Q: The target is a carboxymuconolactone decarboxylase-like domain-containing protein from Holophagaceae.

Target sequence: MKIRENLDAMIAKHPEIYEAYERYGRAVHEQGGPLDERTRWLIKLAVSASQGLAKAQITHMAKARAAGCTGEEIEHAILLIAPTAGFPRMMEAMERFRETGD

Starting minibinder: SKFTLKDAIDEIFDKPDQLIKDAKELLADMPDDDKKKYMVKAVLYTLENGNLAELIYFGWDFLDMVADVLDMIEEYKKKKQ

The predicted pose of the binder on its target:
């Protein structure tokens, strides 16, 4: 698999960069400030939904649910992107929410 | 999680069918009101609805969620021993 081989080669050649990549995500999420976990996942959800990042949006909705967010709170976070990201982008994210909602 | 993002990458690329099978068995064993079921379901949805050979980028959060699901699978398997 060429994608796998390219990734393995990058990690082997640049292990410090890869390890920094792993640490960076955790530090941003857990040490970046005072927002509670529900709030952090709803913000990340709004970002991924607004950018049309389907796999990230699915992850962020699942994490928000695991952190205690309700479906209504997730839906509201998606609705909030419309005035900034556009109504069509919001509707695409809403469809994804309805398709993965249980 | 005891699993790294690299471990998640390895499972996704090298043993995707086994990961799917294990996640389904875990999901069937989890209590109905366990909110972590949403993470297991999301992993299954993503793996079953994506073309793994064409995935160039996995998001950090997705890989971390897979690592969390791997933790849950390992704990489930320990209970079954």
């Amino acid at each position: 698999m060429k994608i796998r081989e390219n990734l393995d080669a990058m990690i082997a050649k640049h292990p410090e960069i890869y390890e920094a990549y792993e640490r960076y995500g955790r530090a941003v999420h857990e040490q970046g400030g005072p927002l509670d976990e529900r709030t952090r996942w709803l913000i990340k959800l709004a970002v991924s939904a607004s950018q049309g990042l389907a796999k990230a949006q699915i992850t962020h909705m699942a994490k928000a649910r695991a952190a205690g967010c309700t479906g209504e709170e997730i839906e509201h976070a998606i609705l909030l992107i419309a005035p900034t990201a556009g109504f069509p982008r919001m509707m695409e994210a809403m469809e994804r929410f309805r398709e993965t909602g249980d | 999680s005891k699993f790294t993002l690299k471990d998640a990458i390895d499972e996704i690329f090298d043993k995707p069918d086994q990961l799917i099978k294990d996640a389904k068995e875990l999901l069937a064993d989890m209590p109905d009101d366990d909110k972590k079921k949403y993470m297991v379901k999301a992993v299954l949805y993503t793996l079953e609805n994506g073309n793994l050979a064409e995935l160039i980028y996995f998001g950090w959060d997705f890989l971390d969620m897979v690592a969390d699901v791997l933790d849950m699978i390992e704990e489930y398997k320990k209970k079954k021993q």

A: All structures and effects here come from computation, with no experimental measurement behind them.

Q: The first step is T46I in the binder's third helix, where threonine rests against target K55. What happens?

A: The edit is expected to enhance affinity, and this design becomes the template. I46 keeps the K55 contact and adds target I58. Replacing a hydroxyl with more hydrocarbon probably suits a patch formed by an isoleucine and the greasy stem of a lysine.

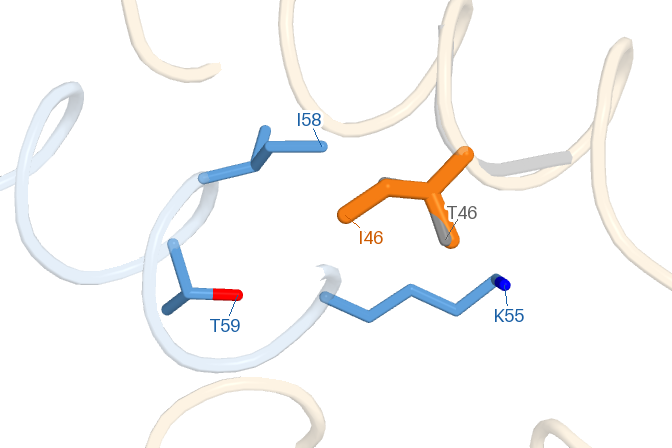
T46I beside target K55, I58 and T59, with the old side chain gray, the new one orange and target residues blue. In every panel, a dashed line is a polar contact in that particular model; some don't hold up in repeat predictions, and the text doesn't count them.

Q: Next come M39I, I46N, F58G and W60G. M39 touches target K63 and A66, I46 touches K55 and I58, and F58 has no lasting partner. W60 lies across target Y21, E22, G25 and R26.

A: This variant is predicted to bind worse, so the template stays. I39 adds target A62 and N46 forms hydrogen bonds, but G60 retains only a backbone bond to target Y21. Losing the broad tryptophan ring is a plausible cause, though two glycines could also loosen the helices.

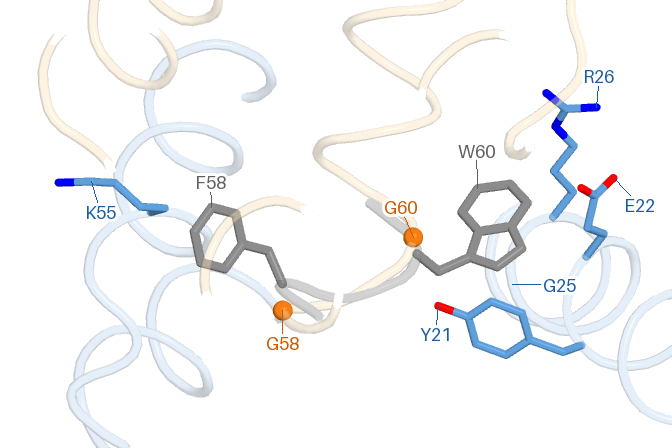
W60G and F58G with target Y21, E22, G25, R26 and K55.

Q: What about D14T, L55E, Y57I and M65H? D14 forms a salt bridge with target R4, L55 grazes target K55, Y57 has no steady contact, and M65 sits against target T59 and K63.

A: They are expected to reduce affinity sharply and are dropped. E55 gains a salt bridge to target K55, while T14 loses the one to R4. H65 keeps methionine's partners, but its rigid, polar ring may fit them less well. The individual effects cannot be separated.

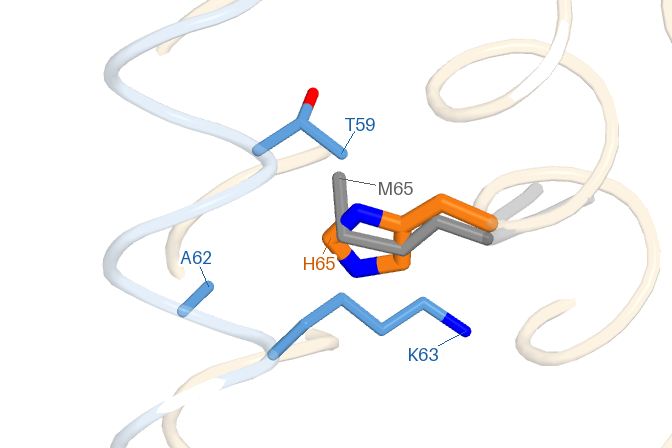
M65H near target T59, A62 and K63.

Q: Binder K35, in the third helix, touches target A66 and G68. How does K35F fare?

A: Predicted binding is about the same, and lysine stays. The ring only skims target R65 and A66, suggesting an edge position with little surface for it to bury.

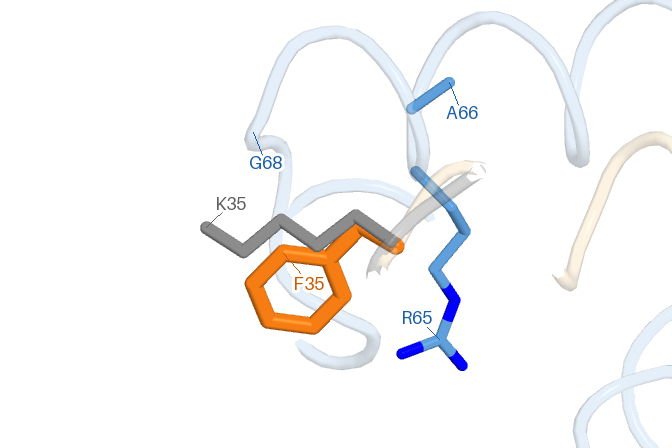
K35F beside target R65, A66 and G68.

Q: In the binder's first helix, L5 lies against target Y21 and E22. What does L5R do?

A: It is expected to reduce affinity, so leucine remains. Arginine forms a salt bridge with target E22, but leaves Y21 and comes close to the positive R26. Repulsion and poorer hydrophobic packing may outweigh the new pairing.

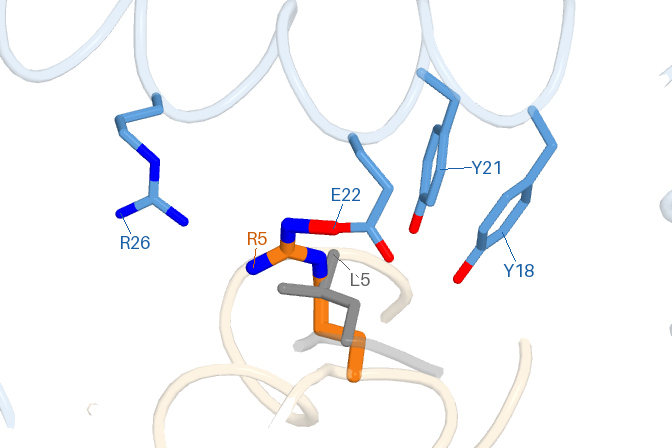
L5R among target Y18, Y21, E22 and R26.

Q: The next step combines Y45H, I46L, L55N and D61T. Y45 contacts target I58 and T100, I46 contacts K55 and I58, and L55 brushes K55. D61 touches target W41, pairs with K44 and hydrogen-bonds to H60.

A: The design is predicted to bind much worse and is set aside. L46 and N55 keep similar contacts, and H45 loses target T100. T61 trades the K44 salt bridge for a hydrogen bond and loses its bond to H60. Removing that well-partnered negative charge is a likely contributor.

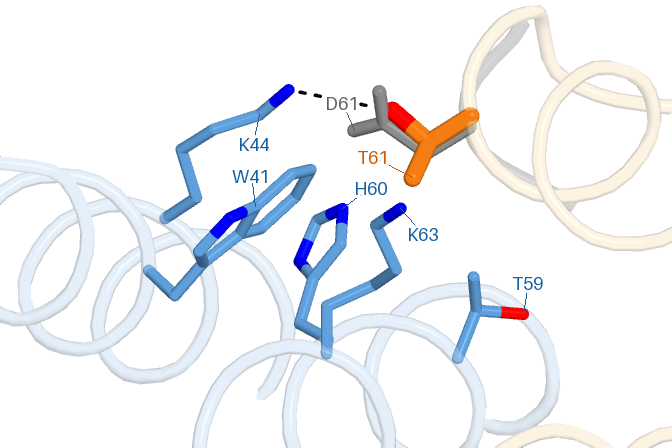
D61T with target W41, K44, T59, H60 and K63.

Q: And K41Q, I46F, L63F and D64N? K41 grazes target D102, I46 meets target K55 and I58, L63 grazes target Y21, and D64 pairs with target R26 and K63.

A: Together they are expected to reduce affinity, leaving the template unchanged. Q41 and F63 make no steady contact, and neutral N64 replaces two salt bridges with a hydrogen bond to target R26. F46 keeps its partners, but its bulk may crowd binder Y45, which loses target I58 and T100.

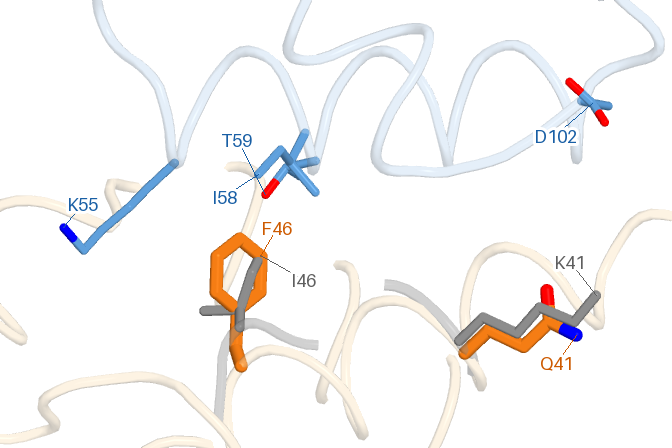
I46F and K41Q with target K55, I58, T59 and D102.

Q: Now take D14N, D64I, M65L and D68E. D14 pairs with target R4, D64 with R26 and K63, and D68 with K63. M65 rests on target T59 and K63.

A: This combination is predicted to bind far worse and is not kept. E68 preserves its salt bridge, but those from positions 14 and 64 vanish, and L65 no longer reaches target K63. Taking two acids away from positive target residues probably explains part of the loss.

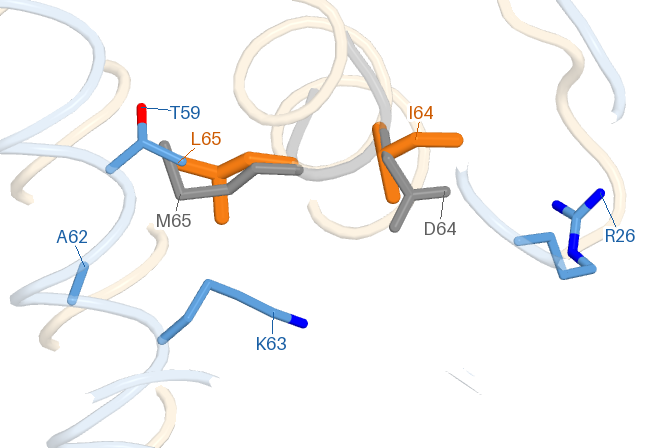
M65L and D64I near target R26, T59, A62 and K63.

Q: Binder Y45 leans on target I58 and T100. What comes of Y45R alone?

A: Affinity is expected to change little, so the template keeps tyrosine. Arginine still touches target I58 and exchanges the T100 contact for a salt bridge with E99, apparently an even trade.

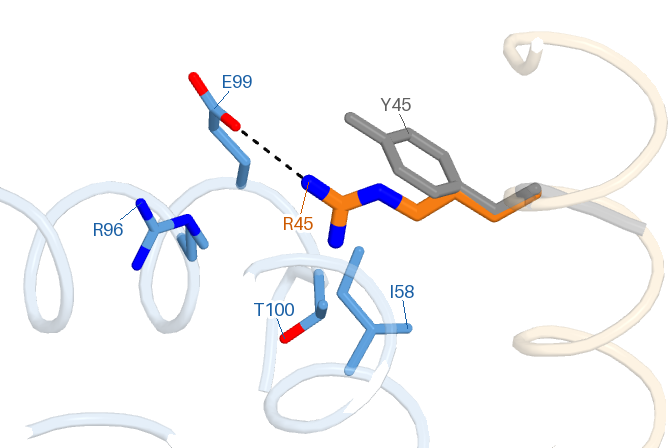
Y45R beside target I58, R96, E99 and T100.

Q: What about L5R, I46T, A53G and M65R? L5 touches target Y21 and E22, I46 touches K55 and I58, A53 skims I3, and M65 touches T59 and K63.

A: They are expected to reduce affinity greatly and are discarded. The model cannot place this binder reliably, so its contacts are unknown. L5R was unfavorable alone, I46T undoes the earlier gain, and R65 might be repelled by target K63.

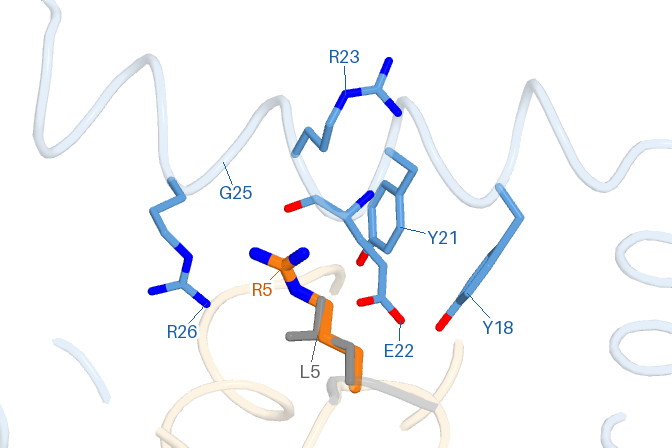
L5R, with the variant laid onto the earlier design's pose, near target Y18, Y21, E22, R23, G25 and R26.

Q: Returning to K35, which touches target A66 and G68, how does K35P do?

A: It is predicted to bind about as well, and is not adopted. Proline keeps target A66 and loses G68. It can disrupt a helix, but seems tolerated this close to the start of one.

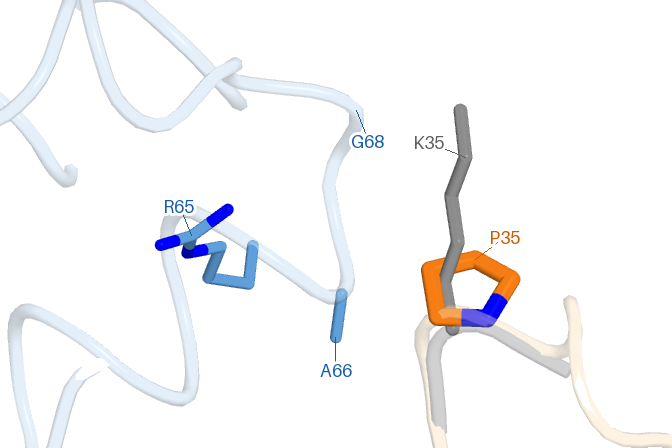
K35P near target R65, A66 and G68.

Q: This step makes D10E, Y38E, Y45H and E54D. D10 pairs with target R4, Y38 lies on target A62 and R65, Y45 meets target I58 and T100, and E54 grazes target K55.

A: The result is predicted to bind worse, and the template stands. E10 and E38 keep their partners, though E38 forms no salt bridge with target R65. H45 only brushes target I58, and D54 loses contact. Replacing both tyrosines may leave the third helix less snugly seated.

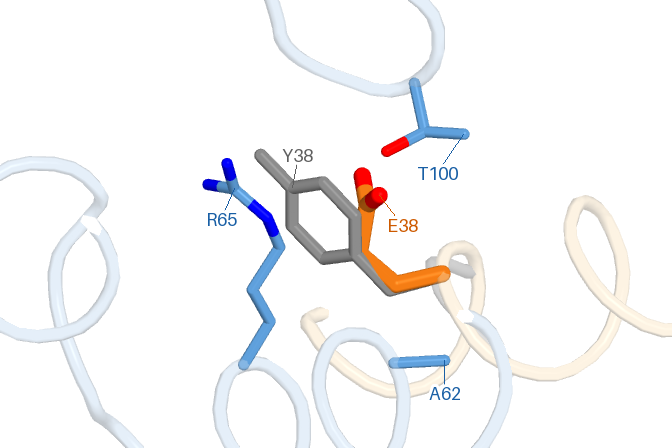
Y38E with target A62, R65 and T100.

Q: Binder F58, in the fourth helix, has no steady target contact. What is the effect of F58S?

A: No real change in affinity is expected, and F58 stays. Serine just grazes target K55 and A56, so the ring seems to contribute little. Binder D64 also loses its bridge to target K63, without evident cost.

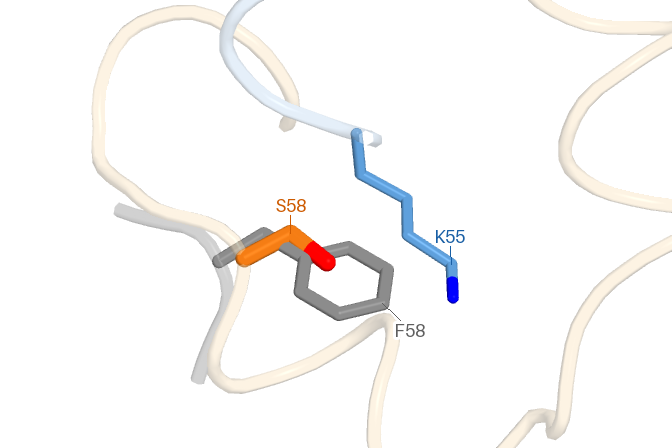
F58S beside target K55.

Q: Next are F13L, M39L, Y45R and L55A. F13 touches target M1 and R4, M39 touches K63 and A66, Y45 touches I58 and T100, and L55 brushes K55.

A: This design is predicted to bind better and becomes the template, carrying all four edits. L13 meets target I3 and R4, L39 adds A62, and A55 settles against K55. R45 touches target I58, pairs with E99 and hydrogen-bonds to the R96 backbone.

Binder E54 and Y57 also gain hydrogen bonds, to the target's A54 backbone and N6 respectively. Smaller side chains may let the helices sit closer. Y45R was neutral alone, and no single edit can be credited.

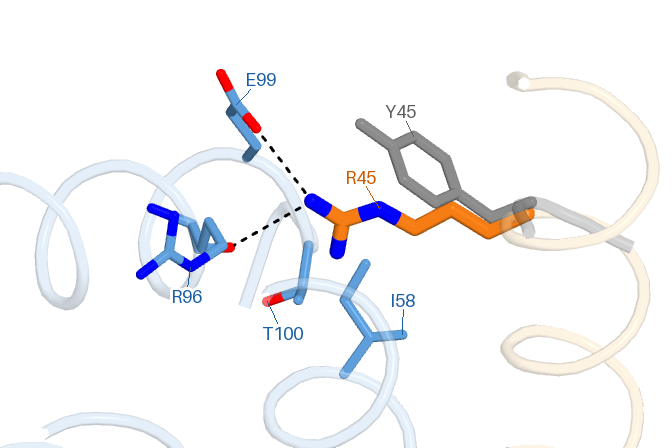
Y45R with target I58, R96, E99 and T100.

Q: In this template K35 still touches target A66 and G68. What does K35P do here?

A: Again, predicted binding hardly changes, and lysine is retained. Proline touches only target A66. The bond from binder R45 to target R96 and the contact of binder F62 with target T59 both disappear, suggesting neither is essential.

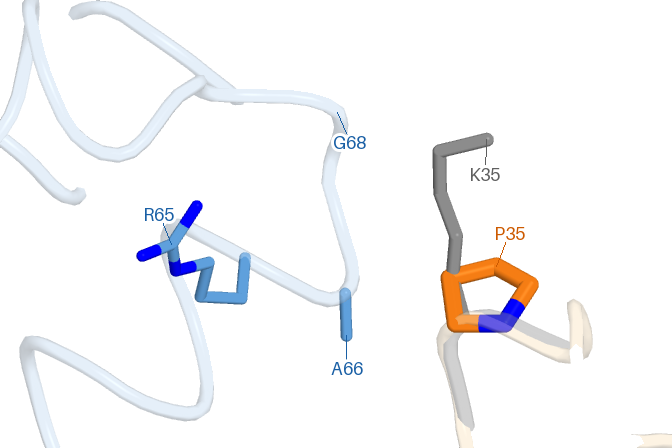
K35P beside target R65, A66 and G68.

Q: Binder A55 rests against target K55. How about A55G?

A: It is predicted to bind much the same, so alanine stays. Glycine leaves target K55 and lightly touches I3. The methyl group appears to add little, or small gains in the binder's first helix make up for it.

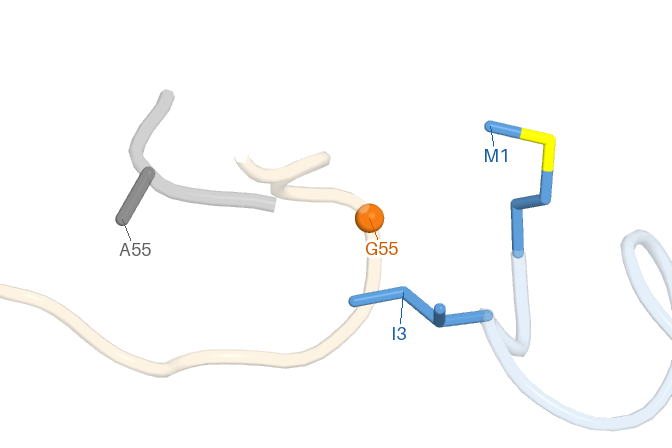
A55G near target M1 and I3, with the old binder laid onto the new pose.

Q: In the binder's fifth helix, F62 contacts target T59. What happens with F62K?

A: The edit is expected to reduce affinity substantially and is not carried forward. Lysine only skims target K55 and T59, while binder R45 loses target I58, R96 and E99. The T59 contact has vanished harmlessly before, so a likelier cause is that the charge disturbs hydrophobic packing among the binder's helices or is repelled by target K55.

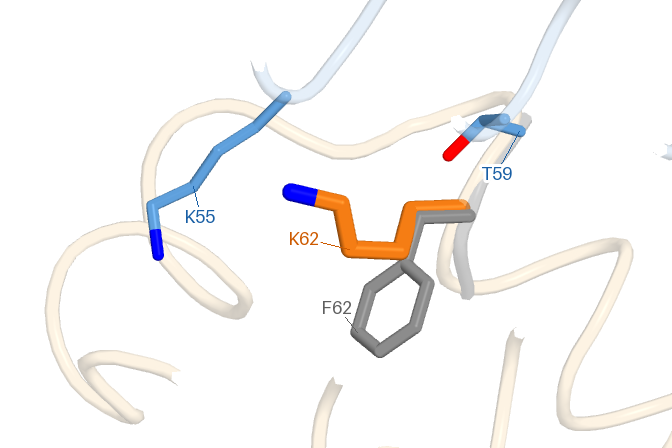
F62K with target K55 and T59.

Q: Binder T4, in a loop, grazes target E22. What about T4A?

A: Affinity is expected to hold steady, and threonine remains. Alanine makes the same faint contact, so the hydroxyl seems dispensable.

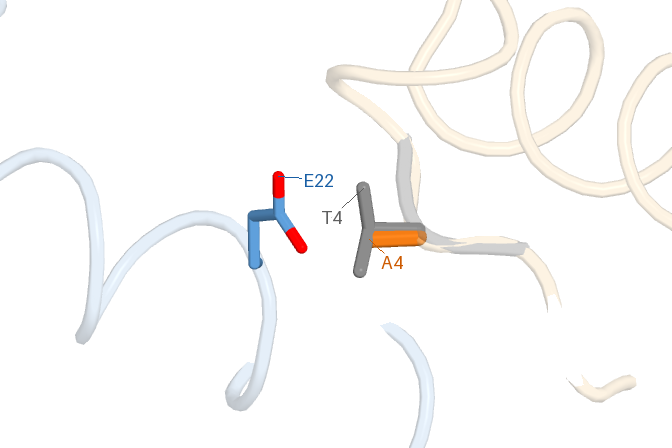
T4A beside target E22.

Q: Binder R45 touches target I58, bonds to the R96 backbone and pairs with E99. How does R45P fare?

A: It is predicted to bind worse, so arginine stays. Proline makes no lasting target contact, and binder Y38, A55 and F62 each lose one. Besides lacking the reach of arginine or tyrosine, it probably distorts the third helix.

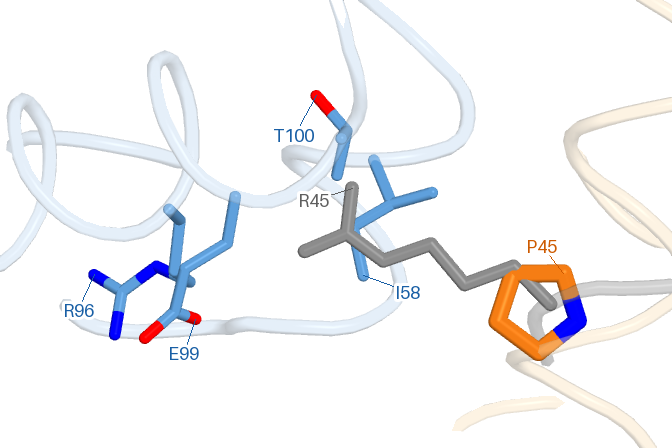
R45P near target I58, R96, E99 and T100.

Q: Which design is best overall?

A: The template carrying F13L, M39L, Y45R, T46I and L55A. It is predicted to bind far better than the starting design, with a confidently modelled interface.

Its sequence is: SKFTLKDAIDEILDKPDQLIKDAKELLADMPDDDKKKYLVKAVLRILENGNLAEAIYFGWDFLDMVADVLDMIEEYKKKKQ

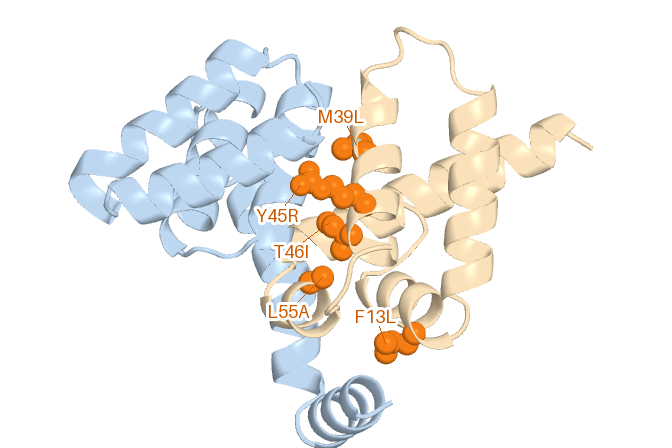
The whole final complex, with the target pale blue, the binder pale orange and side chains that differ from the start as orange spheres.

Q: What does this target want from a binder?

A: The predictions favor hydrophobic packing combined with acids facing the target's positive residues. Single edits support isoleucine over threonine at binder position 46, against target K55 and I58, and leucine over arginine at 5 and phenylalanine over lysine at 62. Position 45 favors a long side chain that reaches target I58, either tyrosine or an arginine that also pairs with E99.

Evidence from combined edits is less direct. It favors keeping W60 across target Y21, E22, G25 and R26, M65 against target T59 and K63, and Y38 on target A62 and R65. Leucines at 13 and 39 and a small residue at 55 fit well as a group with R45. Among the acids, binder D10 and D14 face target R4, D61 faces K44 and H60, D64 faces R26 and K63, and D68 faces K63.

Binder positions 4, 35 and 58 appear tolerant. The predictions disfavor positive charge at 5 or 62, proline at 45, and combinations that neutralize those acids, remove W60 or replace M65.